# Editing a nanobody against UPF0225 protein ACH61_02400

The nanobody covers a surface of UPF0225 protein ACH61_02400 made of strands, neighboring loops and a little helix, where aromatic and aliphatic side chains lie among acidic ones. All structures and binding effects described here come from computation rather than measurement.

Target sequence: MHTRAPPRSAGRSRSACHTERMHPADSCPCGSRRHYADCCRPAHLGEEPSPTAERLMRSRFSANVLGSAPYLLASWHPSTRPSRIDLDDDVRWRRLQIVDTVGGGEGDEEGLVEFRASYHSPAGAGLVHERSRFVRETGRWLYLDGEMLGDGS

Starting binder: QVQLQESGGGLVQAGGSLRLSCAASGGTSSLYLMGWFRQAPGKEREFVAASSRISHYKYYADSVRGRFTISRDNAKNTVYLEMNSLKPEDTAVYYCAAGRRSSFVDFWGGGGDFWGQGTQVTVSS

Computed backbone of the complex, before any changes:
């Protein structure tokens, strides 16, 4: 979202940036109980890097809710990131619960964030339980990868 | 442990379509990525497509983008590959693979944790 482009044209029936569909005064989708403008929006707009791994995780959850593939890719470490992603499913993310963190503070270079994210889909309600790794490079926290915590694989 | 079973391979004329299926069993709730690789005679195994569980992220090799579609049915623990506009160069053994982590670069580089036995797809001219 670092573009200087003039207003869009062809195909303008959809927003040019998903963050523009969320009013700043709306509650942040990440569940922090803060306004979007004071929680995830500065990260989504590239105005302020997330100060901790947990804050980055919350911003990525909000980006999934808003359908912002550009933000998901921009916050993903290059060594593990796909070159592009398609967000073309019927998954409706509902709630994020941060279960635990290990490291990932403002002075750290690595962090783990364990979370549960509930969703609805055509197949019904579901839950994702993931432990995610984060690394800090050049002053920015980046998502490295995640591991599903399931039925004991 | 996790087991993957492919089905749906066969012989088809160029321009035709096939649908591959891969059913997973044994601890499948931990599978983050599922996808497809292929190996043509005399060539190295190459990545075809992958799908994540969380947000249904999908990713395709450039050679199949626009012709193949990956989908995933988590209730059946099955991943599908719809192959359209098939060409003779698509002839290969197609392998299902799964991984526990969301590292797409590791996955498409052949780093899947679990692999199926493969199913033959032959596209005749």
């Amino acid at each position: 979202m670092h573009t200087r482009a003039p207003p869009r044209s062809a195909g303008r029936s959809r927003s040019a940036c998903h963050t523009e569909r969320m009013h700043p005064a709306d509650s942040c989708p990440c569940g922090s109980r803060r306004h979007y403008a004071d929680c995830c929006r500065p990260a989504h707009l590239g105005e302020e890097p997330s100060p901790t791994a947990e804050r980055l995780m919350r911003s990525r959850f909000s980006a999934n809710v808003l359908g912002s593939a550009p933000y998901l890719l921009a916050s993903w470490h290059p060594s593990t990131r796909p070159s592009r992603i398609d967000l073309d499913d019927d998954v409706r993310w509902r709630r994020l619960q941060i279960v635990d963190t290990v490291g990932g503070g403002e002075g750290d270079e690595e962090g783990l964030v364990e979370f549960r994210a509930s969703y609805h889909s055509p197949a019904g309600a579901g839950l994702v339980h993931e432990r995610s790794r984060f690394v800090r490079e050049t002053g920015r926290w980046l998502y490295l990868d995640g591991e599903m915590l399931g039925d004991g694989s | 442990q996790v087991q993957l079973q492919e089905s749906g391979g066969g012989l088809v004329q160029a321009g035709g379509s096939l649908r591959l299926s891969c059913a997973a069993s044994g601890g499948t709730s931990s599978l983050y990525l599922m996808g497809w690789f292929r190996q043509a005679p005399g060539k190295e195994r190459e990545f075809v497509a992958a799908s994540s569980r969380i947000s249904h992220y999908k990713y395709y090799a450039d050679s199949v983008r626009g012709r193949f579609t990956i989908s995933r049915d988590n209730a059946k623990n099955t991943v599908y590959l719809e192959m359209n506009s098939l060409k003779p160069e698509d002839t290969a053994v197609y392998y299902c693979a799964a991984g526990r982590r969301s590292s797409f670069v590791d996955f498409w580089g052949g780093g899947g944790d679990f692999w199926g036995q493969g199913t033959q797809v032959t596209v005749s001219s």

Numbering is sequential along each chain, with no antibody scheme applied. Every edit is to the binder, and each variant is compared with the working design, the best up to that point.

## Y to L at position 32, F to L at position 104

Carrying both leucines, the binder is predicted to be severely impaired in binding. Y32 in CDR1 hydrogen-bonds to target E130 and rests against M148, while F104 in CDR3 meets target W76 and P82. Leucine offers neither a hydroxyl nor a flat ring, which may matter at either site, but the variant cannot be placed reliably on the target.

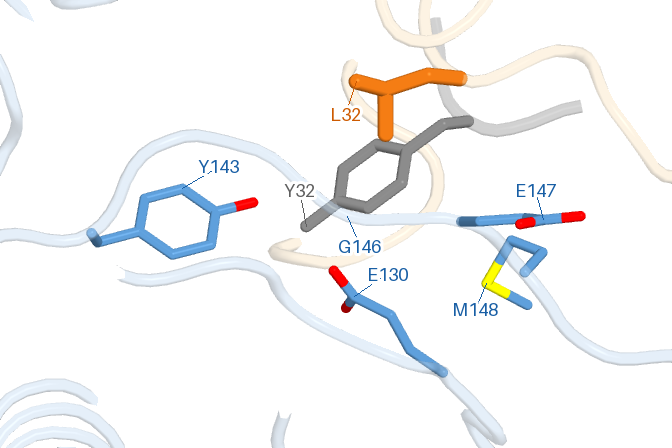
Y to L at position 32 near target E130 and M148, with the old side chain gray, the new one orange and target residues blue. Dashes in these pictures mark polar contacts in a single prediction; the text goes by what most predictions agree on, which may be fewer bonds.

## R to G at position 101, S to N at position 103

This pair of CDR3 edits appears, in the model, to leave binding essentially unaffected. Glycine gives up the salt bridges from R101 to target D145 and E147, but also removes a positive charge near target R133, so the effects may offset. N103 touches target T80, as serine does. Neither edit is kept.

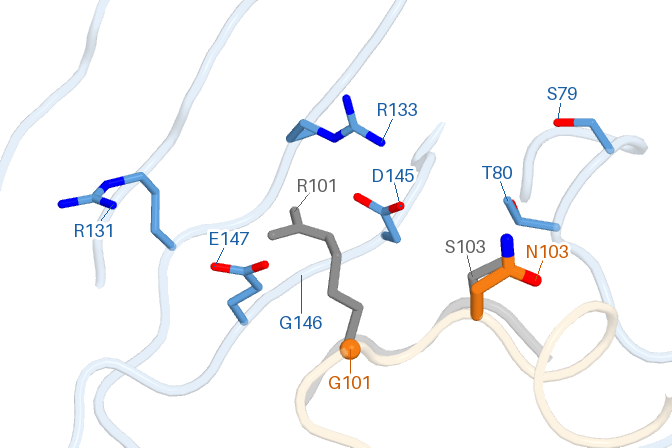
R to G at position 101 and S to N at position 103, with target T80, R133, D145 and E147.

## R to K at position 100, S to N at position 103

The predicted outcome of these CDR3 edits is an improvement, and both enter the working design. K100, like the arginine, only grazes target residues 146 to 148, and N103 stays against target T80. Binder R101 gains contact with target E147, hinting at a small loop adjustment, but neither edit can be credited alone.

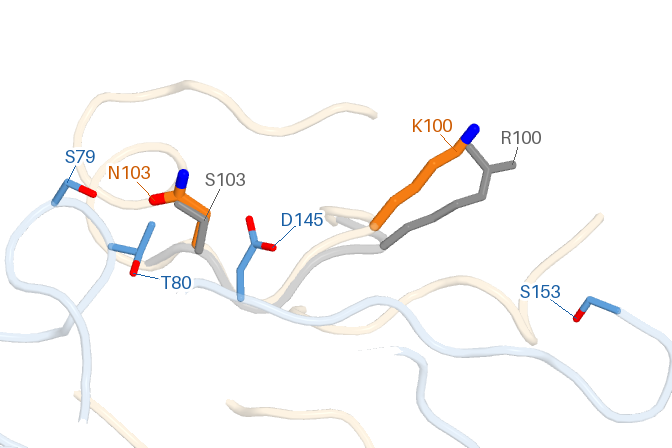
R to K at position 100 and S to N at position 103, with target S79, T80 and D145.

## Y to N at position 32, S to G at position 55

The modeled interaction of this variant loses strength against the working design. N32 hydrogen-bonds to the backbone of target G146 and still touches M148, but lacks the tyrosine's bond to E130, a plausible source of the loss. Position 55 in CDR2 only brushes target D88 with either residue.

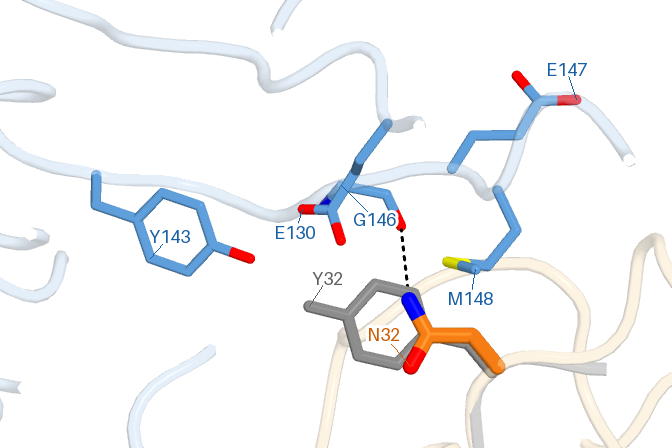
Y to N at position 32, with target E130, G146 and M148.

## Y to N at position 32

For this single edit, the predicted affinity declines sharply. N32 retains only the contact with target M148. Binder I54 also leaves target W93 and Y119 and meets E130, putting a nonpolar group beside a carboxylate that has lost its tyrosine partner. The preceding variant's smaller loss suggests that G55 softens this disruption.

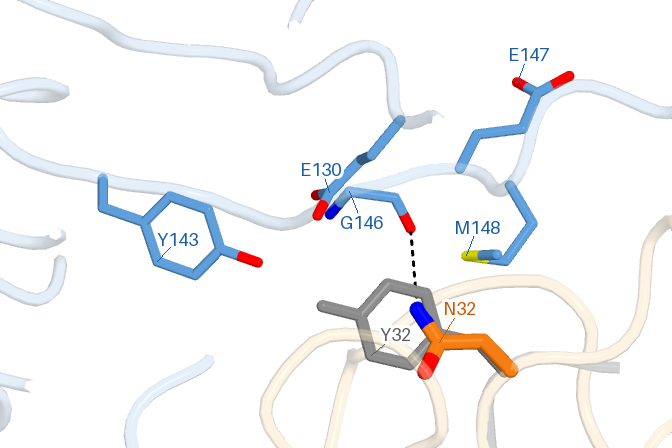
Y to N at position 32 as a single edit, with target E130, E147 and M148.

## Y to N at position 32, I to S at position 54

Predicted binding under this pair is improved, and both edits are carried forward. N32 again touches only target M148. In CDR2, serine gives up the isoleucine's contacts with target W93, Y119 and V128 but hydrogen-bonds to E130, while binder H56 bonds to target Y119.

Serine is the only difference from the preceding variant, so it accounts for the rescue of N32, plausibly by supplying E130 with a polar partner. An edit's value can thus depend on its neighbors.

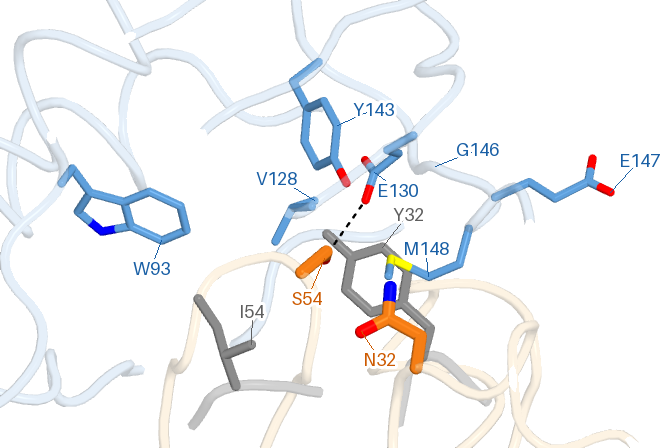
Y to N at position 32 and I to S at position 54, with target W93, V128, E130 and M148.

## S to G at position 55, Y to V at position 57

With these CDR2 edits, the binder is predicted to bind better, and both are kept. Valine retains contact with target I85 and L87 but gives up the tyrosine's reach to N64, L72 and W76. G55 makes little contact itself.

The surroundings shift: binder N32 takes over the E130 hydrogen bond, S54 settles against target W93, and R53 meets target V128. A more flexible, less bulky loop may seat better, though the two edits are not separated.

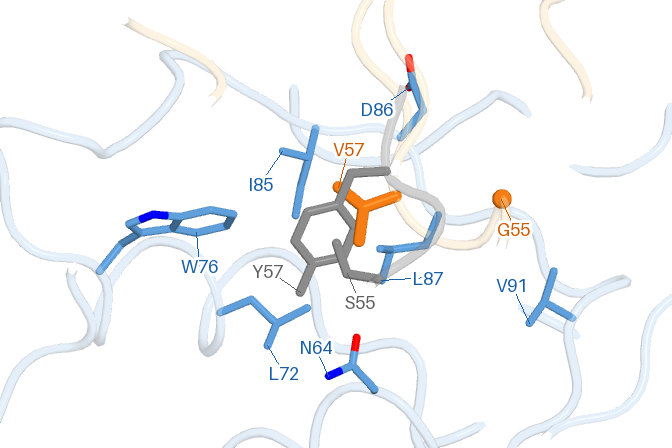
S to G at position 55 and Y to V at position 57, with target N64, W76, I85 and L87.

## S to Y at position 30, G to S at position 55

Together, these edits appear to impair modeled binding greatly. Y30 in CDR1 adds contact with target L149 and G150, and S55 skims target N64 and W93. However, binder R53 loses target V128 and V57 loses target L87. Either the added ring or the loss of glycine's flexibility could unseat CDR2.

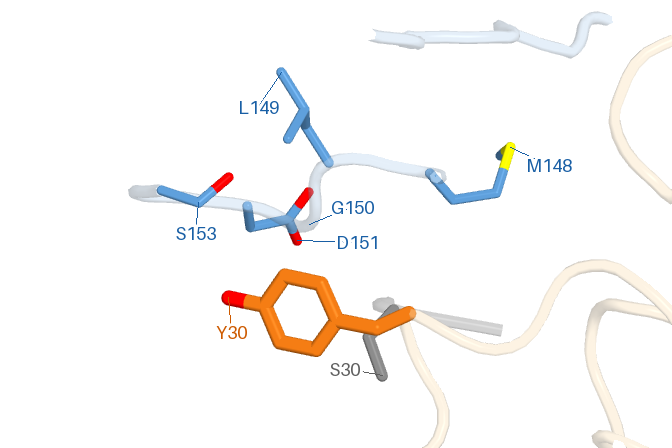
S to Y at position 30, with target M148, L149 and G150.

## S to T at position 54, R to K at position 101

The computed result of these conservative edits is a large loss. T54 keeps the serine's contacts with target W93 and Y119 and adds V91, while K101 loses the salt bridges to target D145 and E147 yet remains near R133. Since glycine was tolerated at 101 in an earlier design, lost bridges seem an incomplete explanation. Unrelieved repulsion or the extra methyl at 54 may contribute.

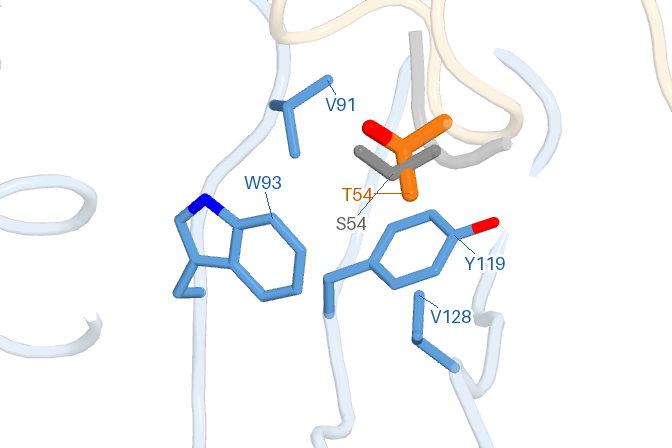
S to T at position 54, with target V91, W93, Y119 and V128.

## S to R at position 102

This variant's predicted interaction is far weaker than that of the working design. S102 in CDR3 hydrogen-bonds to target Y143 and pairs backbone to backbone with G146. Arginine is probably too long for such a close approach, although no dependable bound arrangement emerges to confirm this.

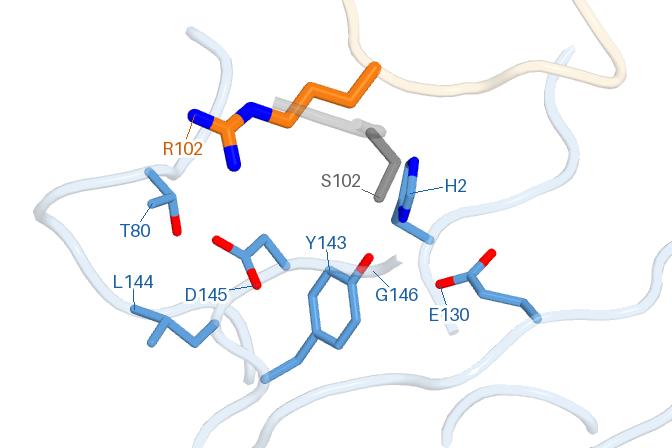
S to R at position 102, with target Y143, D145 and G146.

## S to A at position 54, S to T at position 102

Here the expected affinity falls steeply. A54 still touches target W93 and Y119, and T102 retains the hydrogen bonds to target Y143 and G146, so the edited residues' contacts do not explain the loss. Binder H56 does lose target N64 and L87, suggesting a CDR2 shift that either edit might cause.

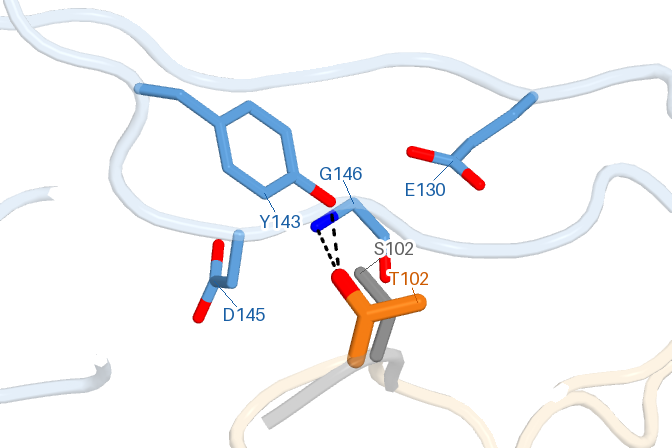
S to T at position 102, with target E130, Y143 and G146.

## S to T at position 54, R to F at position 101

Modeled binding under these edits is heavily impaired, and the variant finds no well-defined position on the target. Phenylalanine cannot replace the arginine's salt bridges to target D145 and E147. Threonine beside target W93 and Y119 is common to this loss and the one with K101, making it a suspect, though it is never tested alone.

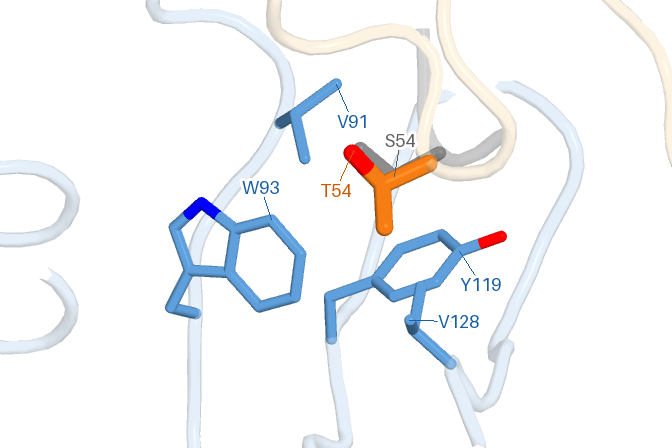
S to T at position 54, laid onto the earlier design's pose, with target V91, W93 and Y119.

## S to N at position 52

Carrying this CDR2 edit, the binder is about unchanged in predicted binding. Neither residue makes persistent contact with the target, which probably explains why a slightly larger polar group is tolerated. The working design keeps serine.

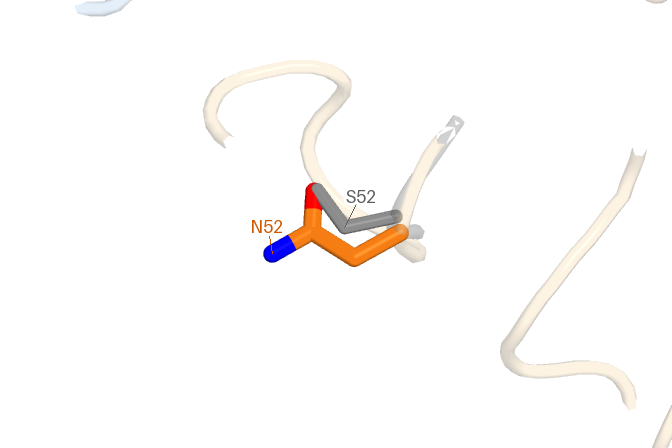
S to N at position 52, with no target residue close enough to draw.

## W to E at position 108

This CDR3 edit is predicted to enhance binding and joins the working design. Neither tryptophan nor glutamate touches the target consistently, so contacts do not explain the gain. An indirect effect on loop shape or overall charge is possible.

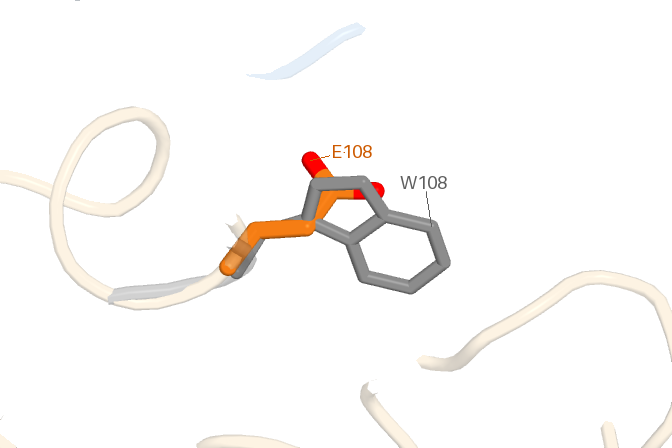
W to E at position 108, with no target residue near enough to show.

## N to D at position 103, F to H at position 104

The predicted effect of this CDR3 pair is a loss. D103 still touches target T80 but brings a negative charge close to D145. The smaller, more polar H104 keeps target P82 and loses W76. Charge repulsion and reduced aromatic contact are both plausible causes.

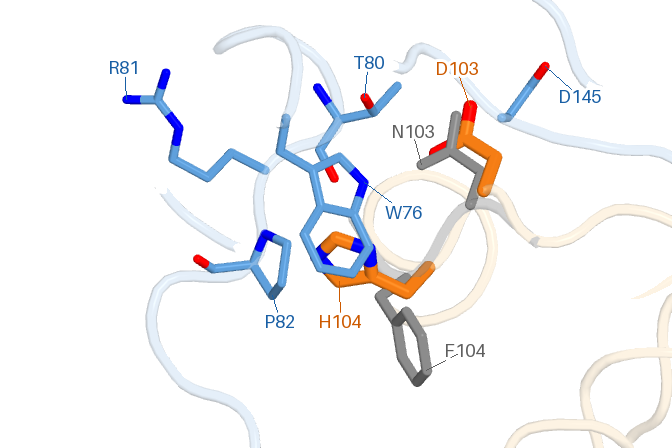
N to D at position 103 and F to H at position 104, with target W76, T80, P82 and D145.

## S to H at position 54

The modeled interaction of this variant weakens greatly. Histidine contacts target Y119 and V128 instead of W93 and Y119, and binder H56 loses its hydrogen bond to target W93 and its contact with D88. The ring seems too bulky for the loop as it now sits.

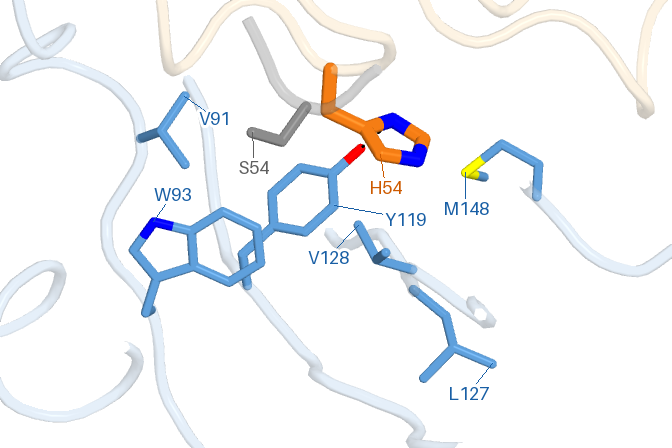
S to H at position 54, with target W93, Y119 and V128.

## The resulting design

The best design overall is the variant that introduces E108. It carries N32, S54, G55, V57, K100, N103 and E108, has a confidently modeled interface, and is predicted to bind far better than the starting binder.

Final sequence: QVQLQESGGGLVQAGGSLRLSCAASGGTSSLNLMGWFRQAPGKEREFVAASSRSGHVKYYADSVRGRFTISRDNAKNTVYLEMNSLKPEDTAVYYCAAGKRSNFVDFEGGGGDFWGQGTQVTVSS

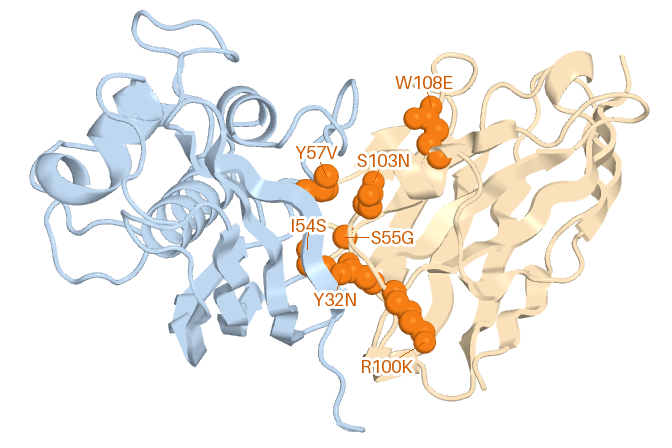
The final complex, with the target pale blue, the binder pale orange and side chains that differ from the start as orange spheres.

## What the predictions favor at this target

Along the target's strands, the predictions favor small polar side chains. Binder S102 bonds to target Y143 and G146, while N32 bonds to target E130, though N32 helps only alongside a changed CDR2. Serine is preferred at 54, against target W93 and Y119; every later replacement fares much worse, with only histidine tested alone.

Across the target's loops, the favored CDR2 has flexible G55, compact nonpolar V57 against target I85, and H56 bonded to target W93 and D88. Binder K58 and R65, never edited, form salt bridges with target D88 and D86. In CDR3, the favored arrangement puts neutral N103 at target T80 and aromatic F104 against target W76 and P82. Binder R101 bridges to target D145 but may be dispensable, and E108 helps without steady contact.

The predictions argue against bulky replacements for S54 or S102 and against leaving target E130 without a polar partner. Less certainly, because the edits come in pairs, they disfavor a ring at 30, reverting G55, lysine or phenylalanine at 101, an acid at 103 and a smaller side chain at 104.